Reading a nanobody interface with toxin RelG

The target is toxin RelG, with this sequence: MTSYRVEFTTAAAKEIRKLDAQIRRRILVGIAELEREPRPPGVRKLSGYDNAWRVRIGDYRVLYEVIDDQVLVTLVRVAHRRDVYEI

The starting binder is a nanobody of 121 residues: EVQLLESGGGLVQPGGSLRLSCAASGFLFEYYSMSWVRQAPGKGPEWVSGISDDGDRTYYADSVKGRFTISRDNSKNTLYLQMNSLRAEDTAVYYCAKEYYSLLGEALAYRGQGTLVTVSS

Predicted structure:
Amino acid sequence: MTSYRVEFTTAAAKEIRKLDAQIRRRILVGIAELEREPRPPGVRKLSGYDNAWRVRIGDYRVLYEVIDDQVLVTLVRVAHRRDVYEI
Amino acid sequence: EVQLLESGGGLVQPGGSLRLSCAASGFLFEYYSMSWVRQAPGKGPEWVSGISDDGDRTYYADSVKGRFTISRDNSKNTLYLQMNSLRAEDTAVYYCAKEYYSLLGEALAYRGQGTLVTVSS
Repeated sequence: MTSYRVEFTTAAAKEIRKLDAQIRRRILVGIAELEREPRPPGVRKLSGYDNAWRVRIGDYRVLYEVIDDQVLVTLVRVAHRRDVYEI
Repeated sequence: EVQLLESGGGLVQPGGSLRLSCAASGFLFEYYSMSWVRQAPGKGPEWVSGISDDGDRTYYADSVKGRFTISRDNSKNTLYLQMNSLRAEDTAVYYCAKEYYSLLGEALAYRGQGTLVTVSS
């Protein structure tokens, strides 16, 4: 099994730091699952982008890139569904 | 593939100016803080300047404050460093760096191949 490395953009890290600790832990567990399966059931590929994907974790949307050549998942945004317009 | 391509280096007299550019591709540039790092011959890397993802905050090492200006244009995926009042000690290879964080929260950087700046009479 291939295990992907997970990285956070500066924007995503800032968004995660603002979360309540209990919510942050839940989101980080969901993000860690991307290490083994970067395109889980229910994931949405974002049209207009080459390698961008979106998953839902509770009331939050998580936008990320998958770079298969580098075995890498990069978290781009983490936001509550009411705070994002098109994620 | 992630690419950071620095340009604009060269030979310049003390007191002179250069403008470095860094063309970014292969990633969503506007979501990353960026920085410049330099490495003089025989020395370790030295952080020079940083800029937030939206460009609202800029940071400088004391050695360059007041002489260097970092900027970015997110519509062009390009990072810049304006270097004024150059000194011999500014001689180094200058690297553009993409800043990011690991899952464990460790601050990390990916850097390009660099561009040489030589300040000499």

The site on RelG combines strand residues, including E7, F8, E65, T74 and V76, with helix residues such as T10, A13, I16 and R17. At the start, the nanobody meets it with two loops, CDR1 and CDR3. Numbering runs sequentially along each chain and follows no antibody scheme.

Nothing here is measured in a lab: all structures and outcomes are computed predictions. Each variant is made from, and compared with, the current lead, meaning the best design so far.

Would a variant with Y31G and S102F bind less well than the starting design? Yes, it is predicted to bind far less well. Binder Y31 lies against target T9, A11, V76 and R77, while binder S102 only grazes the surface. Glycine removes the ring and phenylalanine adds bulk, and either could be costly. The variant cannot be placed reliably on RelG, so its new contacts are unknown.

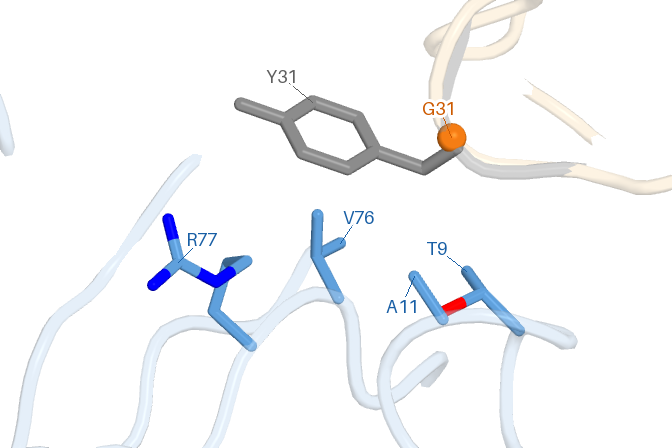
Y31G, with the variant laid onto the earlier pose, showing the old side chain in gray, the new residue in orange and target T9, A11, V76 and R77 in blue. Each close-up shows one of several predicted models, with close polar atoms joined by dashes; the discussion ignores those that don't recur across predictions.

Is a variant with E99Q and Y101W going to bind worse? Yes, the prediction is worse. Binder Y101 makes a backbone hydrogen bond with target F8 and rests on T10 and A13, whereas binder E99 just brushes T10. Tryptophan may be too large here, but with no dependable pose, its effect cannot be separated from the lost charge at 99.

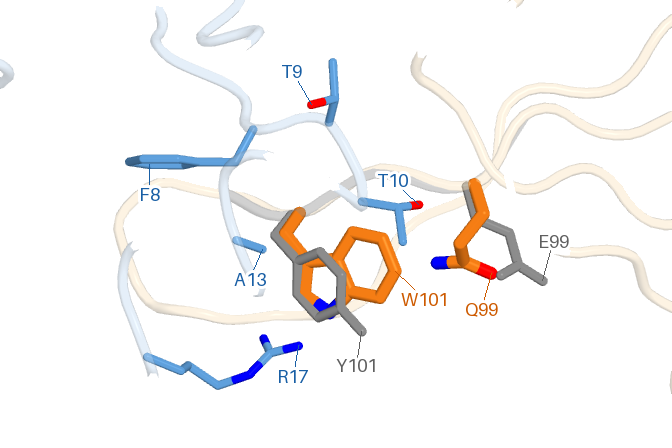
Y101W and E99Q near target F8, T10 and A13.

Does Y32S help or hurt? It hurts predicted binding. The binder's tyrosine sits against target T9 and T74, and with serine the complex has no well-defined arrangement. Serine keeps a hydroxyl but is probably too short to fill the space the ring occupies.

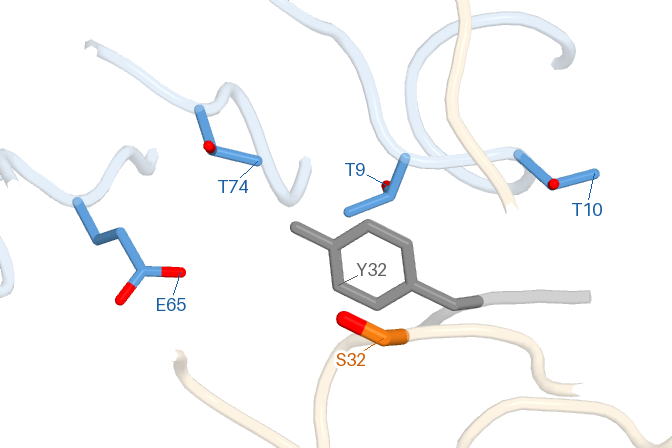
Y32S with target T9, T10, E65 and T74.

If you tried Y32S together with Y101H, what would you anticipate? Essentially no change in predicted binding, so the lead stays. Binder S32 hardly reaches target T9, but H101 keeps the tyrosine's contacts and adds a hydrogen bond to target T10. Hydrogen bonds also appear from binder Y110 to target R5 and E7, and from binder E1 to target D69. Since Y32S alone hurts, histidine seems to compensate.

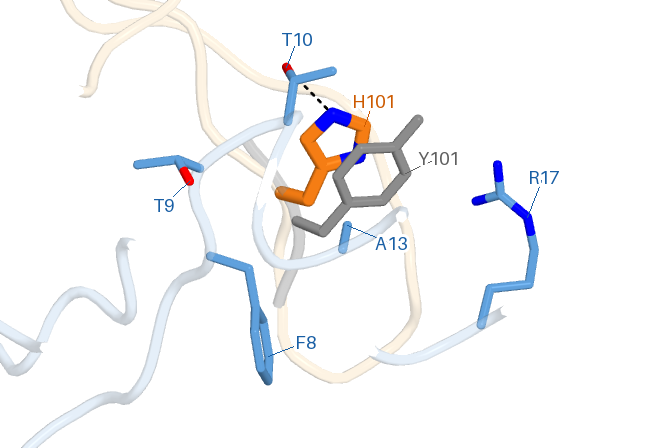
Y101H beside target F8, T10 and A13.

If the binder carried E30R, would binding get stronger? Yes, it is predicted to strengthen, and this variant becomes the current lead. Binder E30, in CDR1, has no stable partner, whereas arginine forms a salt bridge with target E65. A long, positive side chain likely suits this acidic spot better than another negative one.

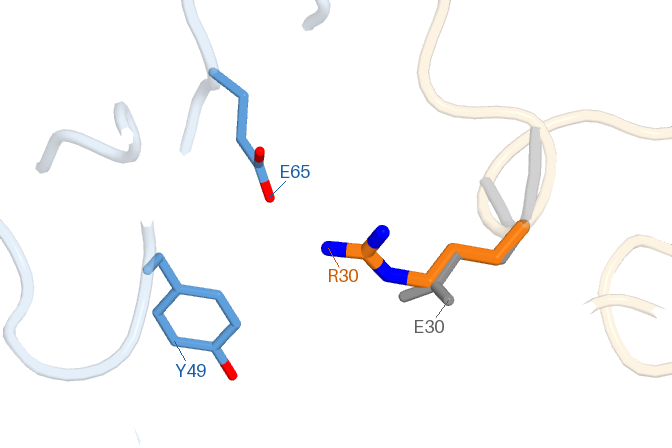
E30R near target Y49 and E65, with the old binder laid onto the new pose.

Is the interaction likely to be reinforced by L104P and A109S? Yes, the modelled interaction improves, and both substitutions carry forward. Binder L104 has no lasting contact, but proline nestles against target F8, A13, I16 and L28, with a backbone hydrogen bond to R17. Its rigid ring may shape CDR3 to fit this mostly hydrophobic patch, although binder L103 gives up its packing against F8. Position 109 stays out of steady contact, making proline the likelier contributor.

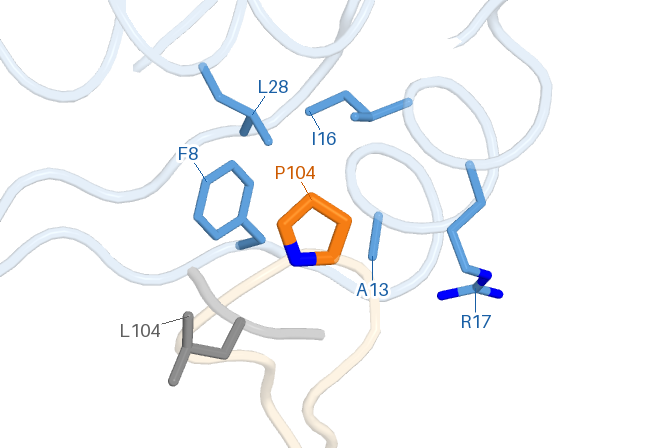
L104P among target F8, A13, I16, R17 and L28, with the old binder laid onto the new pose.

Would a variant with Y31L and Y101F bind less well than the current lead? No, it is predicted to bind better, and it takes over as lead. By now binder Y31 lies against target E65, T74 and V76, and leucine keeps that packing while dropping a hydrogen bond to E65. Binder F101 retains the backbone bond to target F8 and the packing with F8, T10 and A13. Neither hydroxyl seems necessary, but the contacts do not explain the gain or assign it to one substitution.

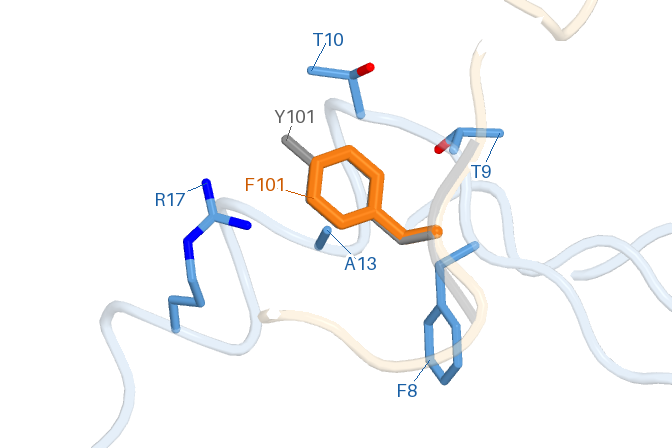
Y101F alongside target F8, T10 and A13.

Is Y32S, made in this new lead, going to bind worse? Yes, far worse by prediction. Binder Y32 now hydrogen bonds to target E7 and T74 as well as leaning on T74, while serine holds no steady contact. The ring apparently both covers the strand and carries the hydroxyl within reach of its partners.

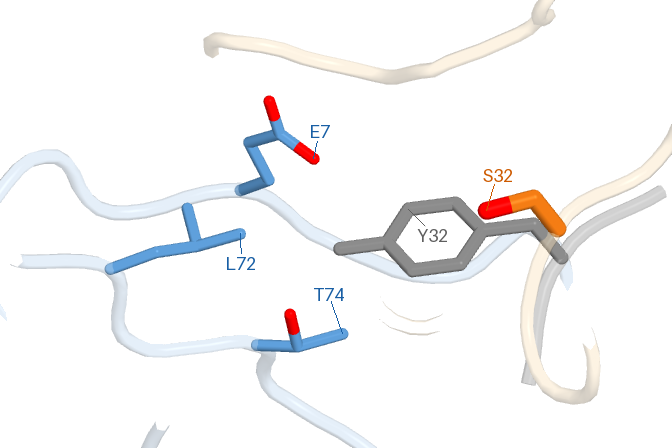
Y32S with target E7, L72 and T74.

Does combining S33T with F101V help or hurt? It hurts modelled binding badly, leaving no trustworthy pose. Binder S33 only skims target T10, whereas F101 covers F8, T10 and A13. A short, branched valine probably cannot stand in for that ring, though threonine may share the blame.

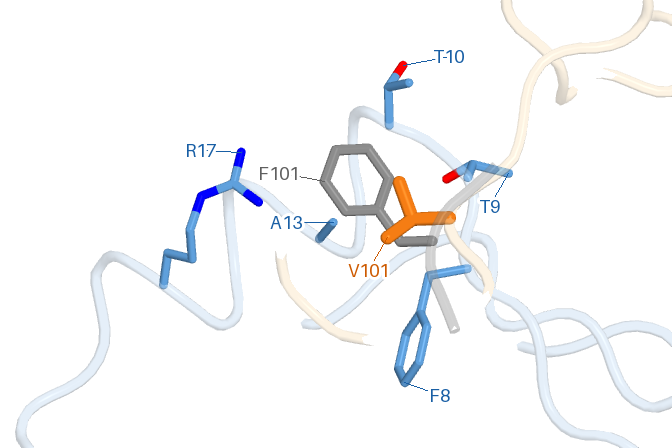
F101V near target F8, T10 and A13.

What would you anticipate from Y100D with P104D? A steep decline in predicted binding. In the lead, binder Y100 rests against target E7 and P104 occupies the hydrophobic patch. One aspartate would face a like charge and the other a greasy surface. Both are plausible penalties, but the variant's placement is too uncertain to confirm either.

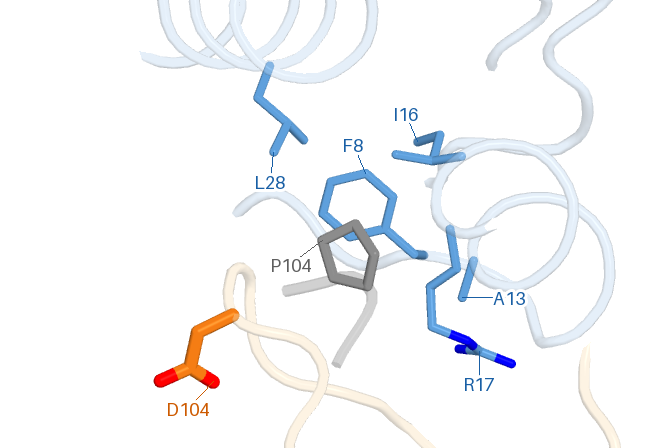
P104D among target F8, A13, I16, R17 and L28, with the variant laid onto the earlier pose.

If the binder carried F101M, would binding get stronger? No, it is expected to weaken sharply. Methionine keeps the backbone bond to target F8 but loses the ring's packing, and binder P104 also loses its contacts with target A13, I16 and R17. This suggests that the ring at 101 helps seat the neighboring stretch of CDR3, which a flexible chain does poorly.

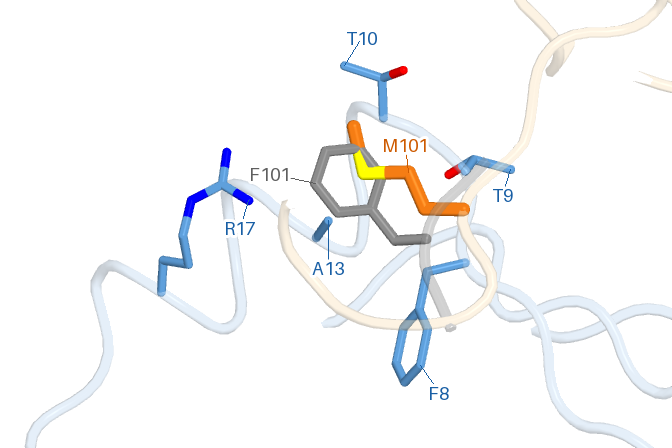
F101M with target F8, T10, A13 and R17.

Is the interaction likely to be reinforced by L31Y and P104L? No, it is predicted to be severely undermined. Both substitutions restore starting residues. Binder Y31 regains its hydrogen bond to target E65 but no longer lies against T74, and L104 finds no stable contact. Binder L103 settles onto target V6 and F8, and binder S33 bonds to T10, yet these gains seem unable to offset the losses.

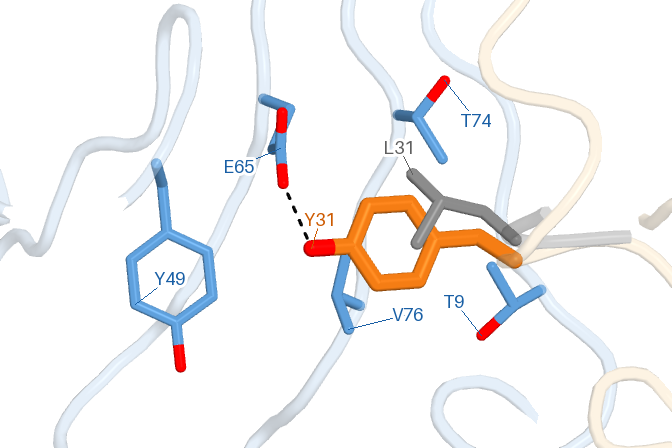
L31Y beside target E65, T74 and V76.

Would the F101I variant bind less well than the current lead? Yes, much less well in the prediction, with no reliable pose. Isoleucine is hydrophobic too, so greasiness alone appears insufficient against target F8, T10 and A13. Together with the methionine result, this points to a preference for a flat ring.

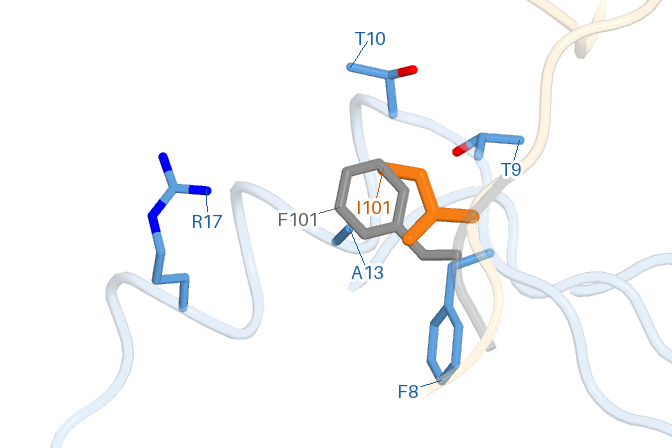
F101I near target F8, T10 and A13.

Is a variant with L31D and F101Y going to bind worse? Yes, computed binding is worse. Binder D31 trades leucine's packing for a negative charge close to target E65, while Y101 keeps the same contacts as phenylalanine. Repulsion and lost packing at 31 are the likelier explanation, although the substitutions are not separated here.

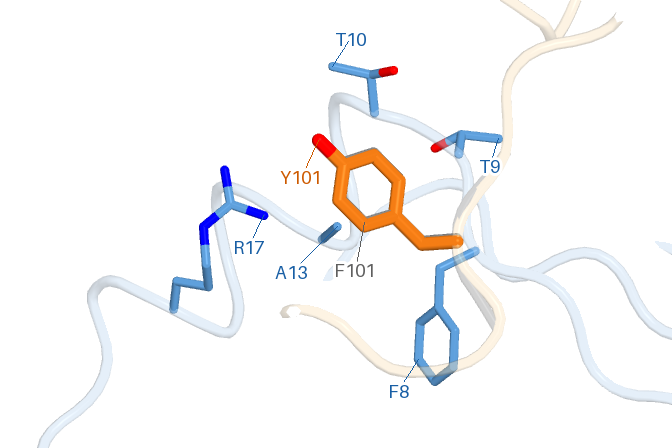
F101Y alongside target F8, T10 and A13.

Does pairing G26V with Y100H help or hurt? It is predicted to hurt a great deal. Binder G26 sits at the fringe of target I67, Q70 and L72, and binder Y100 lies against E7. Valine could strain CDR1, or histidine could cover E7 less well. With no credible pose for the variant, the cause remains open.

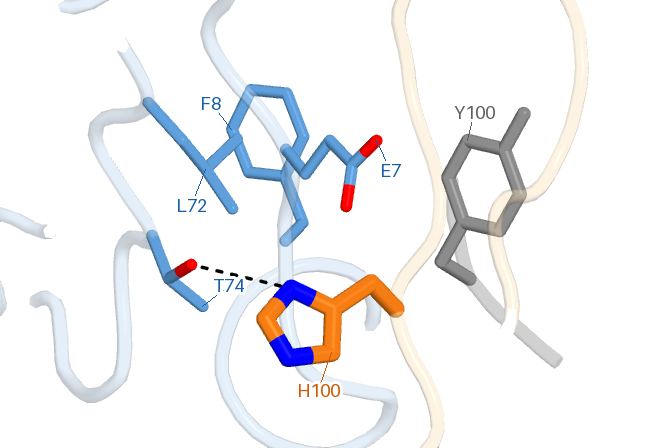
Y100H with target E7, F8, L72 and T74.

If you tried P104L alone, what would you anticipate? A large decline in modelled binding. Leucine keeps none of proline's contacts, and although binder L103 picks up target F8, binder L31 loses its packing with E65 and T74. This isolates the value of proline and suggests that its fit affects how both loops sit.

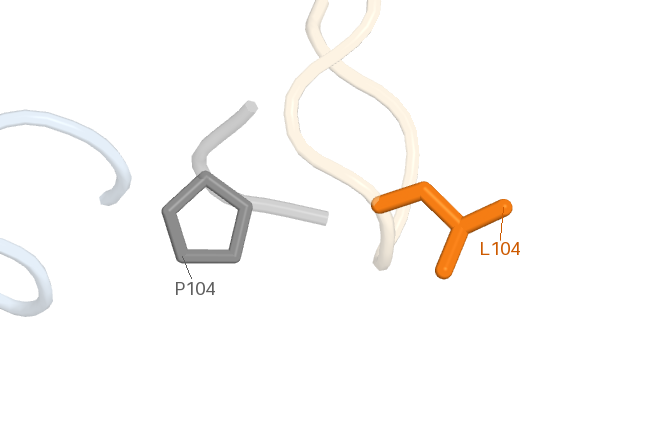
P104L, with the old binder laid onto the new pose and no target residue close enough to draw.

If the binder carried R30L and L103F, would binding get stronger? No, it is predicted to become much weaker. Binder L30 loses the salt bridge to target E65, while position 103 goes from grazing target F8 to resting on target L28. The lost charge pair is a plausible cause, but the larger residue in CDR3 may also contribute.

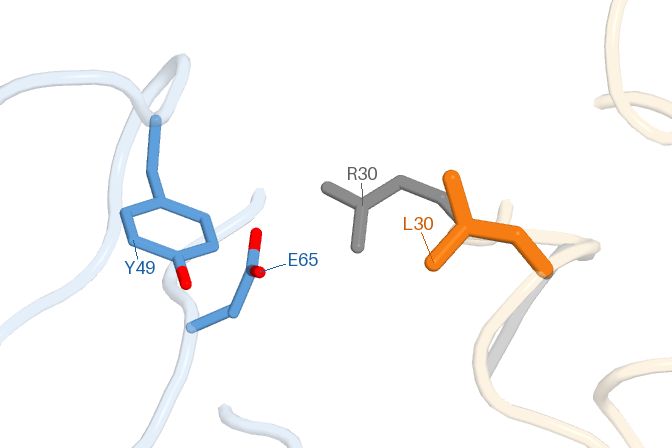
R30L near target Y49 and E65.

The best design overall carries E30R, Y31L, Y101F, L104P and A109S. It is predicted to bind far better than the start, with a confidently modelled interface. Its sequence is: EVQLLESGGGLVQPGGSLRLSCAASGFLFRLYSMSWVRQAPGKGPEWVSGISDDGDRTYYADSVKGRFTISRDNSKNTLYLQMNSLRAEDTAVYYCAKEYFSLPGEALSYRGQGTLVTVSS

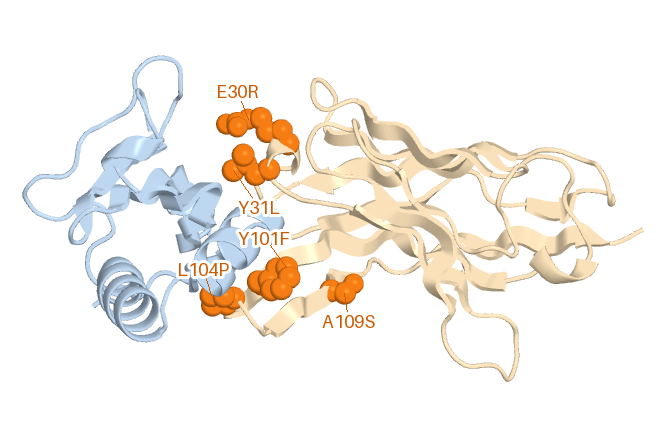
The whole final complex, with RelG in pale blue, the binder in pale orange and the side chains that differ from the start as orange spheres.

In CDR1, the predictions favor arginine at 30 to pair with target E65, leucine at 31 against target E65, T74 and V76, and tyrosine at 32 to hydrogen bond with target E7 and T74. Binder L28 adds packing against target E65 and I67, though no variant tests it.

In CDR3, they favor proline at 104 against target F8, A13, I16 and L28, and a modestly sized aromatic ring at 101, whose backbone pairs with target F8. Phenylalanine fills that role in the best design, with tyrosine and histidine appearing workable in other backgrounds. Target E7 is also met by binder Y100 and by a salt bridge from binder K98.

The predictions argue against serine at 32, non-aromatic side chains at 101 and leucine at 104. Less firmly, because the evidence comes from paired substitutions, they also discourage tryptophan at 101, removing the positive charge at 30, and placing acidic residues beside target E7, E65 or the hydrophobic patch.